Student: The target is ribosome-binding factor A from the Terrabacteria group: MAKVRVGRVGEQIKKELSQILQAELKDPRVGFITVTGVDVTNDLSQAKVFLSVLGTEQQKEESLKAIAKATGFIRSELGKRIRLRITPELQFQIDSSIEYGSRIDQLLHKIQEDGNPNV

The starting nanobody, numbered sequentially along its chain, is: QVQLQESGGGLVQAGGSLRLSCAASGSIFSIGVMGWYRQAPGKEREFVATIRSNGATNYADSVKGRFTISRDNAKNTVYLQMNSLKPEDTAVYYCAVQAQSADLSGGYFLYWGQGTQVTVSS

The predicted pose of the binder on its target:
Amino acid sequence: MAKVRVGRVGEQIKKELSQILQAELKDPRVGFITVTGVDVTNDLSQAKVFLSVLGTEQQKEESLKAIAKATGFIRSELGKRIRLRITPELQFQIDSSIEYGSRIDQLLHKIQEDGNPNV
Amino acid sequence: QVQLQESGGGLVQAGGSLRLSCAASGSIFSIGVMGWYRQAPGKEREFVATIRSNGATNYADSVKGRFTISRDNAKNTVYLQMNSLKPEDTAVYYCAVQAQSADLSGGYFLYWGQGTQVTVSS
């Protein structure tokens, strides 16, 4: 076990969770959600998963409830994809580090020059 | 790079129907959630519908029973069938797609279309 590997494990978990949330979840209440960060404990037993959720406060709440209900499924899928002796317990929470959803705004105006982009 | 192209908007009388389409193109590894939002003049953009890659759907209460979202994964296209249209449905409708670009190393990004105008007259 190495401290450098904990950082790599966190990044790998982030990548795999992003794919699981997009491709494997079936609950329609889970809308547009981005994994913005993953903090893993040194013993790899727990992972905090930070989410950016598009929508109203009600939509955010519904998405979080759906993800919380699916935590066992998400953890099981994660375990199939990472090669750790144990799969970390997952805790999901909204990323309160202020408007990580603004990455969406960065991409919107680069994709197409739709004529007059807001005079 | 991922580009979205919406089509199918227009002018329609109340009670009529329209079908919107949005095709994603470019360097795409995979597409996740797709959906539609709308924005009336002077109002904030609001949720209309989403569809997950496995076909599971979610709708705003204001459109349930009248609108149907669907997708064709082979064409990377999402549709919105809008029936029983009301003047209150008048808005610019925006396609939204979460996709993993083939030329990016990493996660999914949210892309927006340019919008298509839907006008429902009484």

Tutor: All structures and outcomes here are model predictions, so experiments might show something different.

Student: What happens with G32->I + A56->M + Y111->R in the binder?

Tutor: The calculation strongly disfavors it. Originally, G32 in CDR1 grazes target Q22, A56 in CDR2 rests against target P28, and Y111 in CDR3 has no stable contact. The variant cannot be placed reliably on the target. Larger side chains at 32 or 56 may crowd the interface, but the edits cannot be separated. The starting design remains the current lead.

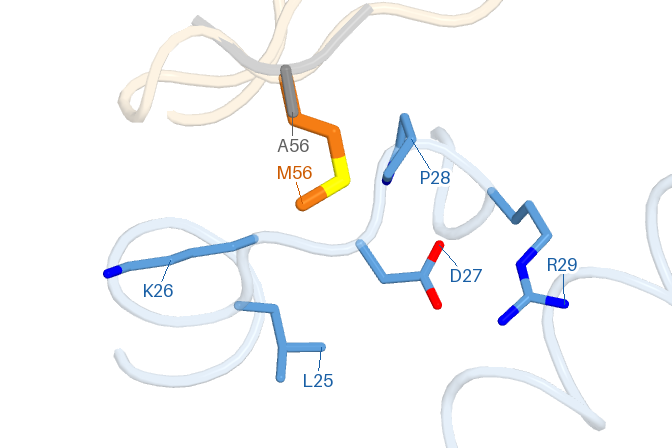
A56->M overlaid on the earlier pose near target K26, D27 and P28, with the old side chain gray, the new one orange and target residues blue. Each close-up shows one of several predicted models, with close polar atoms joined by dashes; the discussion ignores those that don't recur across predictions.

Student: How about L104->S + G107->V in CDR3?

Tutor: This variant is predicted to improve binding. Position 104 makes no lasting contact before or after, while V107 reaches target K15, which glycine did not. The pose shifts, and binder Y108 gains a backbone hydrogen bond with target S18. Valine may help seat the loop against that helix, though losing an exposed leucine could also contribute. Both edits enter the current lead.

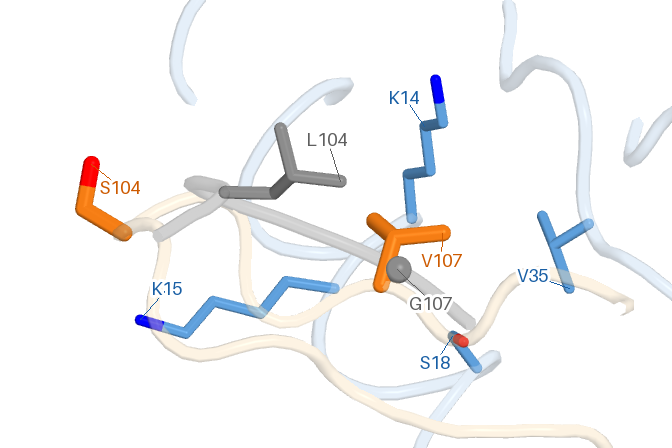
G107->V + L104->S near target K14, K15 and S18, with the old binder overlaid on the new pose.

Student: And R52->T + S53->F in CDR2?

Tutor: A large impairment of binding is predicted. Binder R52 hydrogen-bonds to the backbone of target L21, L25 and V30, whereas T52 has no stable contact. F53 leans on target A23, which serine only brushed, and the pose moves. Arginine's long reach and multiple donors suit backbone carbonyls, so its loss is the likelier cause. Neither edit is kept.

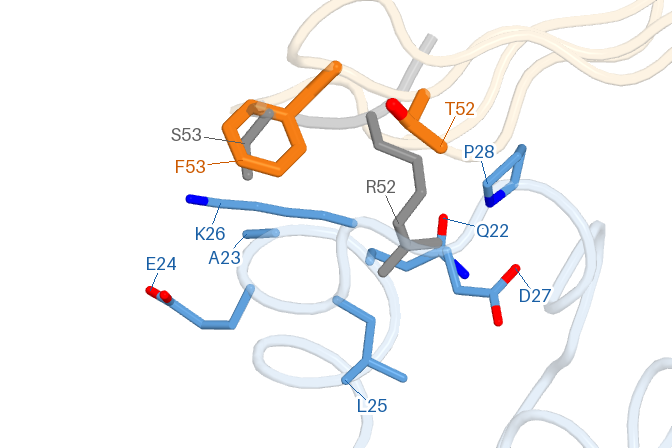
R52->T + S53->F beside the target stretch from Q22 to P28.

Student: What does N58->T + Y108->F + L110->I do?

Tutor: It is disfavored by the calculation. In CDR2, T58 trades asparagine's contact with target P28 for a hydrogen bond to its backbone. In CDR3, F108 still meets target Q19 and Q22 but loses the backbone hydrogen bond with S18, and I110 adds target L54 to the existing F32 contact. The lost bond may outweigh the gains, though no edit is isolated. The current lead stands.

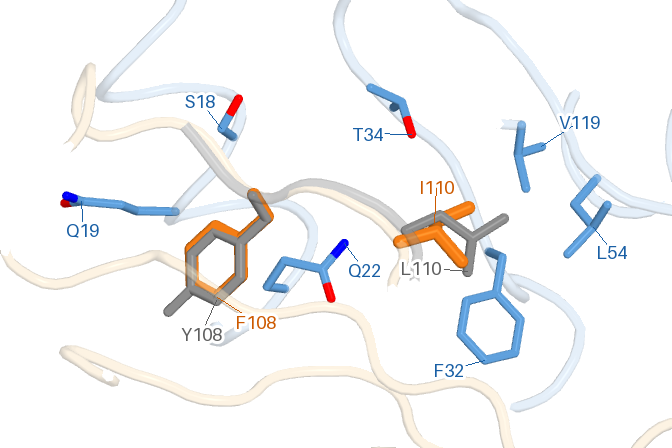
Y108->F + L110->I with target S18, Q19, Q22, F32 and L54.

Student: What about V33->L + Q98->M?

Tutor: The calculation favors this pair. In CDR1, L33 keeps valine's backbone hydrogen bond with target Q22 and touches G31 as well as F32. In CDR3, M98 stays against target Q22 and F32 but gives up glutamine's hydrogen bonds to Q22, T34 and the I33 backbone. The pose adjusts, bringing binder R52 against target K26 and binder V107 against target S18. Nonpolar cover around the F32 ring plausibly repays the lost bonds. Both edits are carried forward.

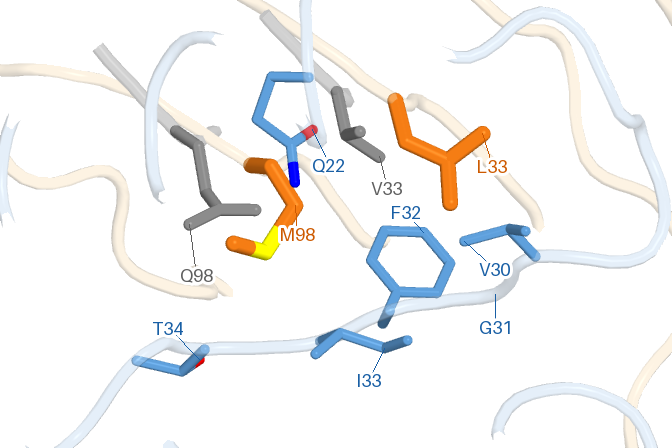
Q98->M + V33->L around target Q22, G31, F32, I33 and T34.

Student: Then L33->D + Y111->L?

Tutor: Predicted binding is impaired. Binder D33 adds a hydrogen bond to target Q22 and still touches F32, but loses G31. Binder R52 gains a bond to the target D27 backbone while leaving K26, and position 111 remains without a steady partner. Shielding a carboxylate from water beside an aromatic ring probably costs more than the new bonds return. We keep the current lead.

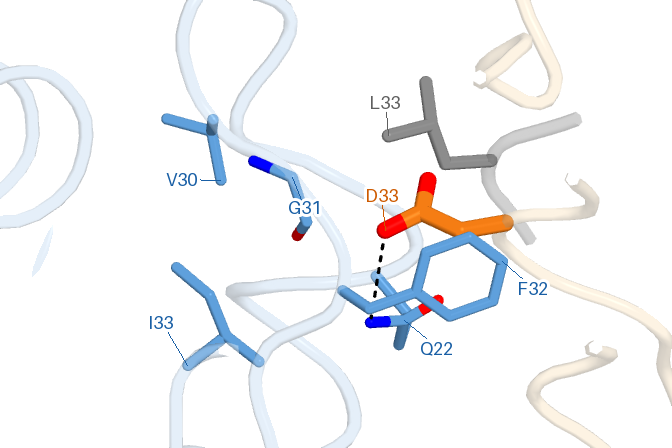
L33->D near target Q22, G31 and F32.

Student: How does G35->Y + Y108->D + F109->Y fare?

Tutor: It is heavily disfavored by the calculation. In the current lead, CDR1's G35 just reaches target F32, Y108 lies along target S18, Q19 and Q22, and F109 rests on target T34. The variant has no dependable pose. Tyrosine may not fit at 35, and aspartate removes a broad ring from the helix, but either explanation is an inference. Nothing is retained.

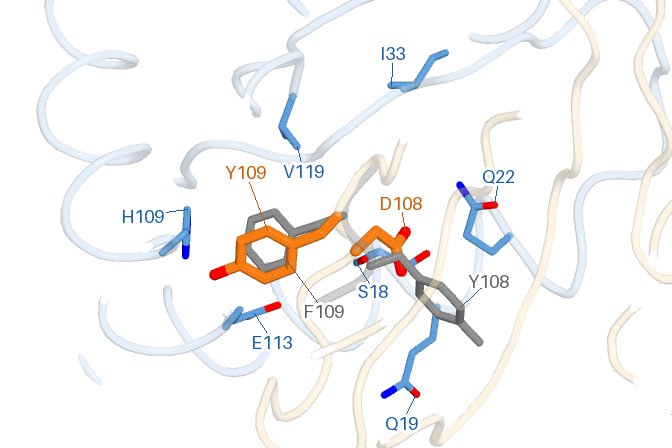
Y108->D + F109->Y overlaid on the earlier pose near target S18, Q19, Q22 and I33.

Student: And S101->Y + D103->N in CDR3?

Tutor: This is predicted to impair binding. Neither position holds a steady target contact before or after, so the contacts do not explain the result. The current lead is unchanged.

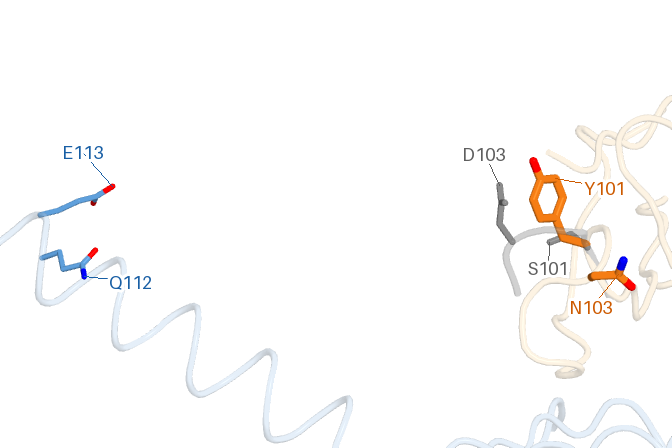
S101->Y + D103->N with target Q112 and E113.

Student: What comes of G32->L + S105->I?

Tutor: The calculation disfavors it by a wide margin. Binder G32 and S105 only skim target Q22 and K15, respectively, yet the variant's placement becomes uncertain. This is another bulky replacement at 32, suggesting that glycine's small size or backbone freedom matters, although I105 could share the blame. Both edits are dropped.

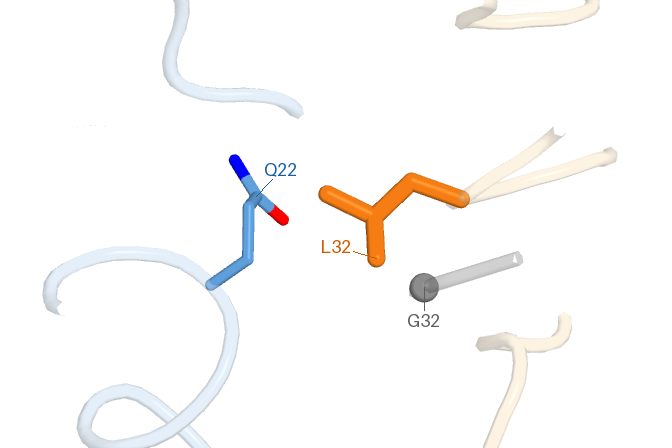
G32->L beside target Q22.

Student: What about L33->P + S101->L?

Tutor: Binding is predicted to be greatly impaired. Binder P33 touches target Q22 and F32 but loses the backbone hydrogen bond with Q22 and the G31 contact. Position 101 still has no stable partner, and binder R52 picks up target P28. Proline lacks a backbone NH and constrains the loop, which could explain the missing bond. The current lead holds.

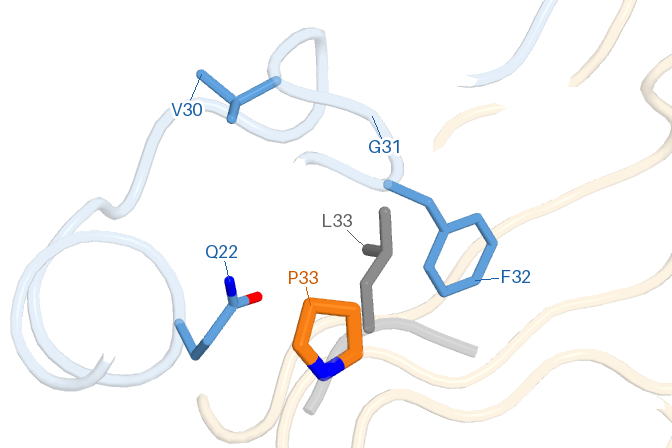
L33->P near target Q22, G31 and F32.

Student: And M98->E + S105->G?

Tutor: That variant is strongly disfavored by the calculation. Binder E98 keeps the contacts with target Q22 and F32 and adds a hydrogen bond to the target I33 backbone. Position 105 grazes target K15 either way. A charge beside F32 may be costly, as suspected with D33, but glycine could also loosen CDR3. Neither edit stays.

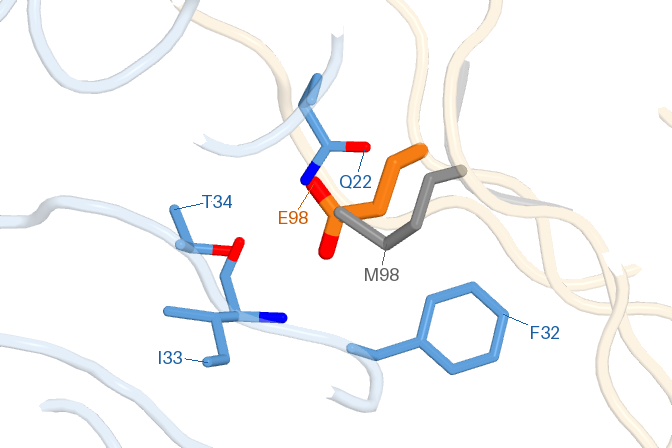
M98->E with target Q22, F32, I33 and T34.

Student: How about S105->G + G106->V + L110->F?

Tutor: The prediction is a severe impairment of binding. Binder G105 loses the faint contact with target K15. V106 meets K15 but forfeits glycine's backbone hydrogen bond with target Q19. F110 keeps target F32 and L54 and adds target I104, and the pose shifts. Moving the glycine may disturb the loop's fit on the helix, though the larger ring could also displace the binder. The current lead is retained.

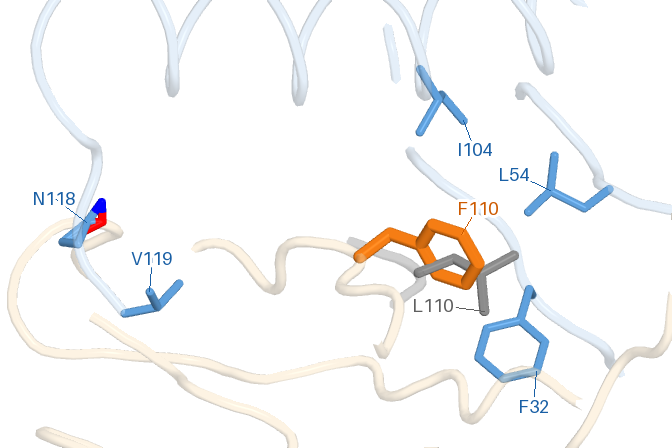
L110->F near target F32, L54 and I104.

Student: What happens with G32->R + S105->Y?

Tutor: Here the calculation is sharply unfavorable. The light contacts of binder G32 with target Q22 and binder S105 with target K15 give way to a complex with no trustworthy pose. Every variant so far that changes either position does very poorly, always alongside other edits. Both may need to stay small, and they remain as they are.

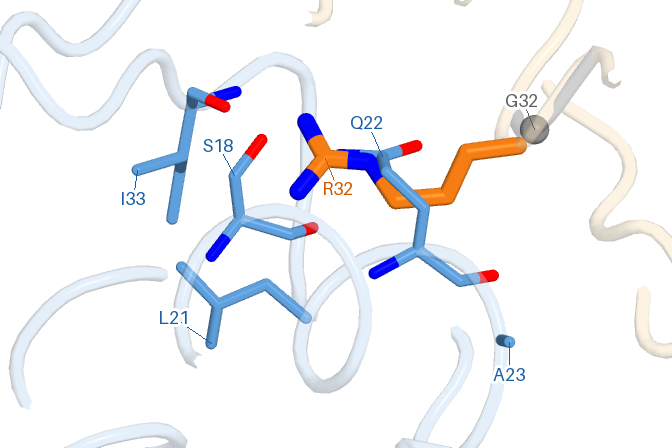
G32->R overlaid on the earlier pose near target S18, L21, Q22 and A23.

Student: And L33->M + F109->V?

Tutor: This pair is predicted to impair binding substantially. Binder M33 holds none of leucine's contacts with target Q22, G31 and F32, and V109 no longer reaches target T34. The pose changes, and binder V107 loses target K14. Being nonpolar seems insufficient: flexible methionine may fit poorly at 33, or valine may be too short at 109. The edits are discarded.

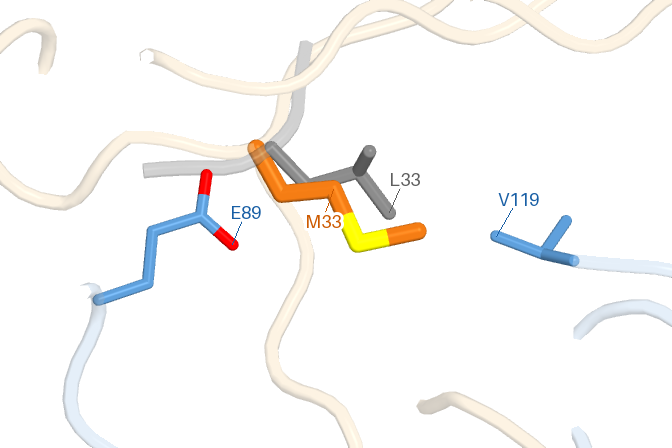
L33->M with target E89 and V119, with the old binder overlaid on the new pose.

Student: What does T57->I + G106->F give?

Tutor: The calculation disfavors it. CDR2 position 57 only brushes target P28 with either residue. Binder F106 skims target K15, S18 and Q19 but lacks the backbone hydrogen bond with Q19. Valine also loses that bond, suggesting that glycine permits a backbone shape these residues do not. The current lead stays.

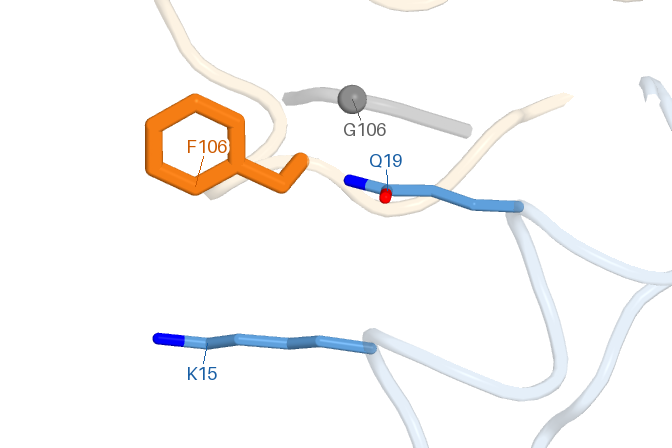
G106->F near target K15 and Q19.

Student: How about S53->W + A102->V + F109->Y?

Tutor: An improvement in binding is predicted. Binder S53 only grazes target Q22 and A23, whereas W53 lies against A23, E24 and K26 and hydrogen-bonds to the L25 backbone. Position 102 has no steady contact either way, and Y109 preserves the contact with target T34. Tryptophan's broad ring and NH donor seem suited to this helix end, but its contribution is not isolated. All three edits join the current lead.

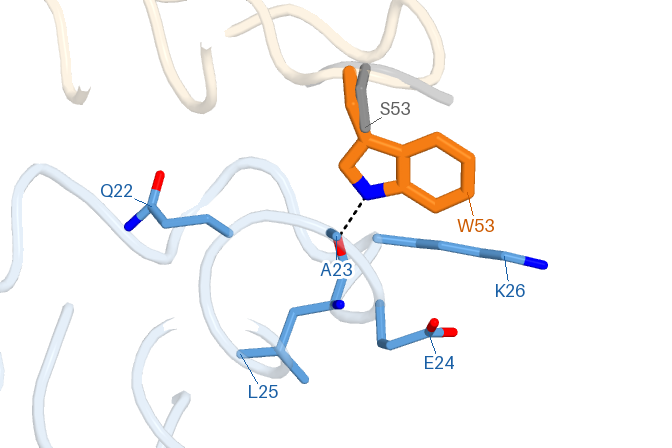
S53->W beside target Q22, A23, E24, L25 and K26.

Student: And L33->I + W53->F?

Tutor: Predicted binding is essentially unchanged. Binder I33 reproduces leucine's backbone hydrogen bond with target Q22 and its contacts with G31 and F32. Binder F53 loses tryptophan's contacts and merely brushes target Q22. Either isoleucine compensates or those contacts matter less than they appear to. The current lead is kept.

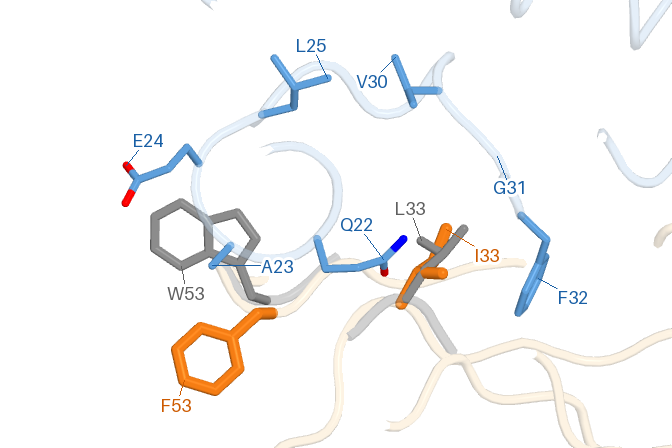
L33->I + W53->F near target Q22, A23, E24, L25, G31 and F32.

Student: Which design is best overall?

Tutor: The current lead, which the calculation strongly favors over the start, with a confidently modelled interface. It carries V33->L + S53->W + Q98->M + A102->V + L104->S + G107->V + F109->Y.

Its sequence is: QVQLQESGGGLVQAGGSLRLSCAASGSIFSIGLMGWYRQAPGKEREFVATIRWNGATNYADSVKGRFTISRDNAKNTVYLQMNSLKPEDTAVYYCAVMAQSVDSSGVYYLYWGQGTQVTVSS

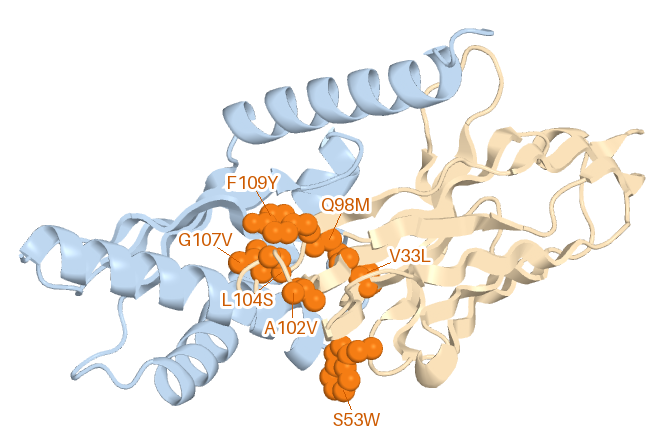
The whole final complex, with the target pale blue, the binder pale orange and side chains that differ from the start as orange spheres.

Student: What does this target want from a binder?

Tutor: The predictions favor uncharged, largely nonpolar cover around target F32. Binder L33, M98 and L110 supply it with Y37, T50 and A96, while Y37, L110 and W112 meet target L54. Leucine or isoleucine suits position 33, preserving the backbone hydrogen bond with target Q22.

At the target's helix end and following loop, they favor arginine at binder 52 to bond with the backbone of L21, L25 and V30. Tryptophan fits at 53, though phenylalanine is tolerated alongside isoleucine at 33. Along the helix, the favored CDR3 has glycine at 106 bonding with target Q19, valine at 107 against K14 and S18, and tyrosine at 108 across S18, Q19 and Q22. An aromatic ring at 109 meets target T34.

With the caution that every edit comes in a group, the predictions argue against acids at binder 33 or 98, proline or methionine at 33, bulk at 32, 35 or 106, and replacing R52, S105 or Y108. Around target F32, a close nonpolar fit appears to be worth more than extra hydrogen bonds.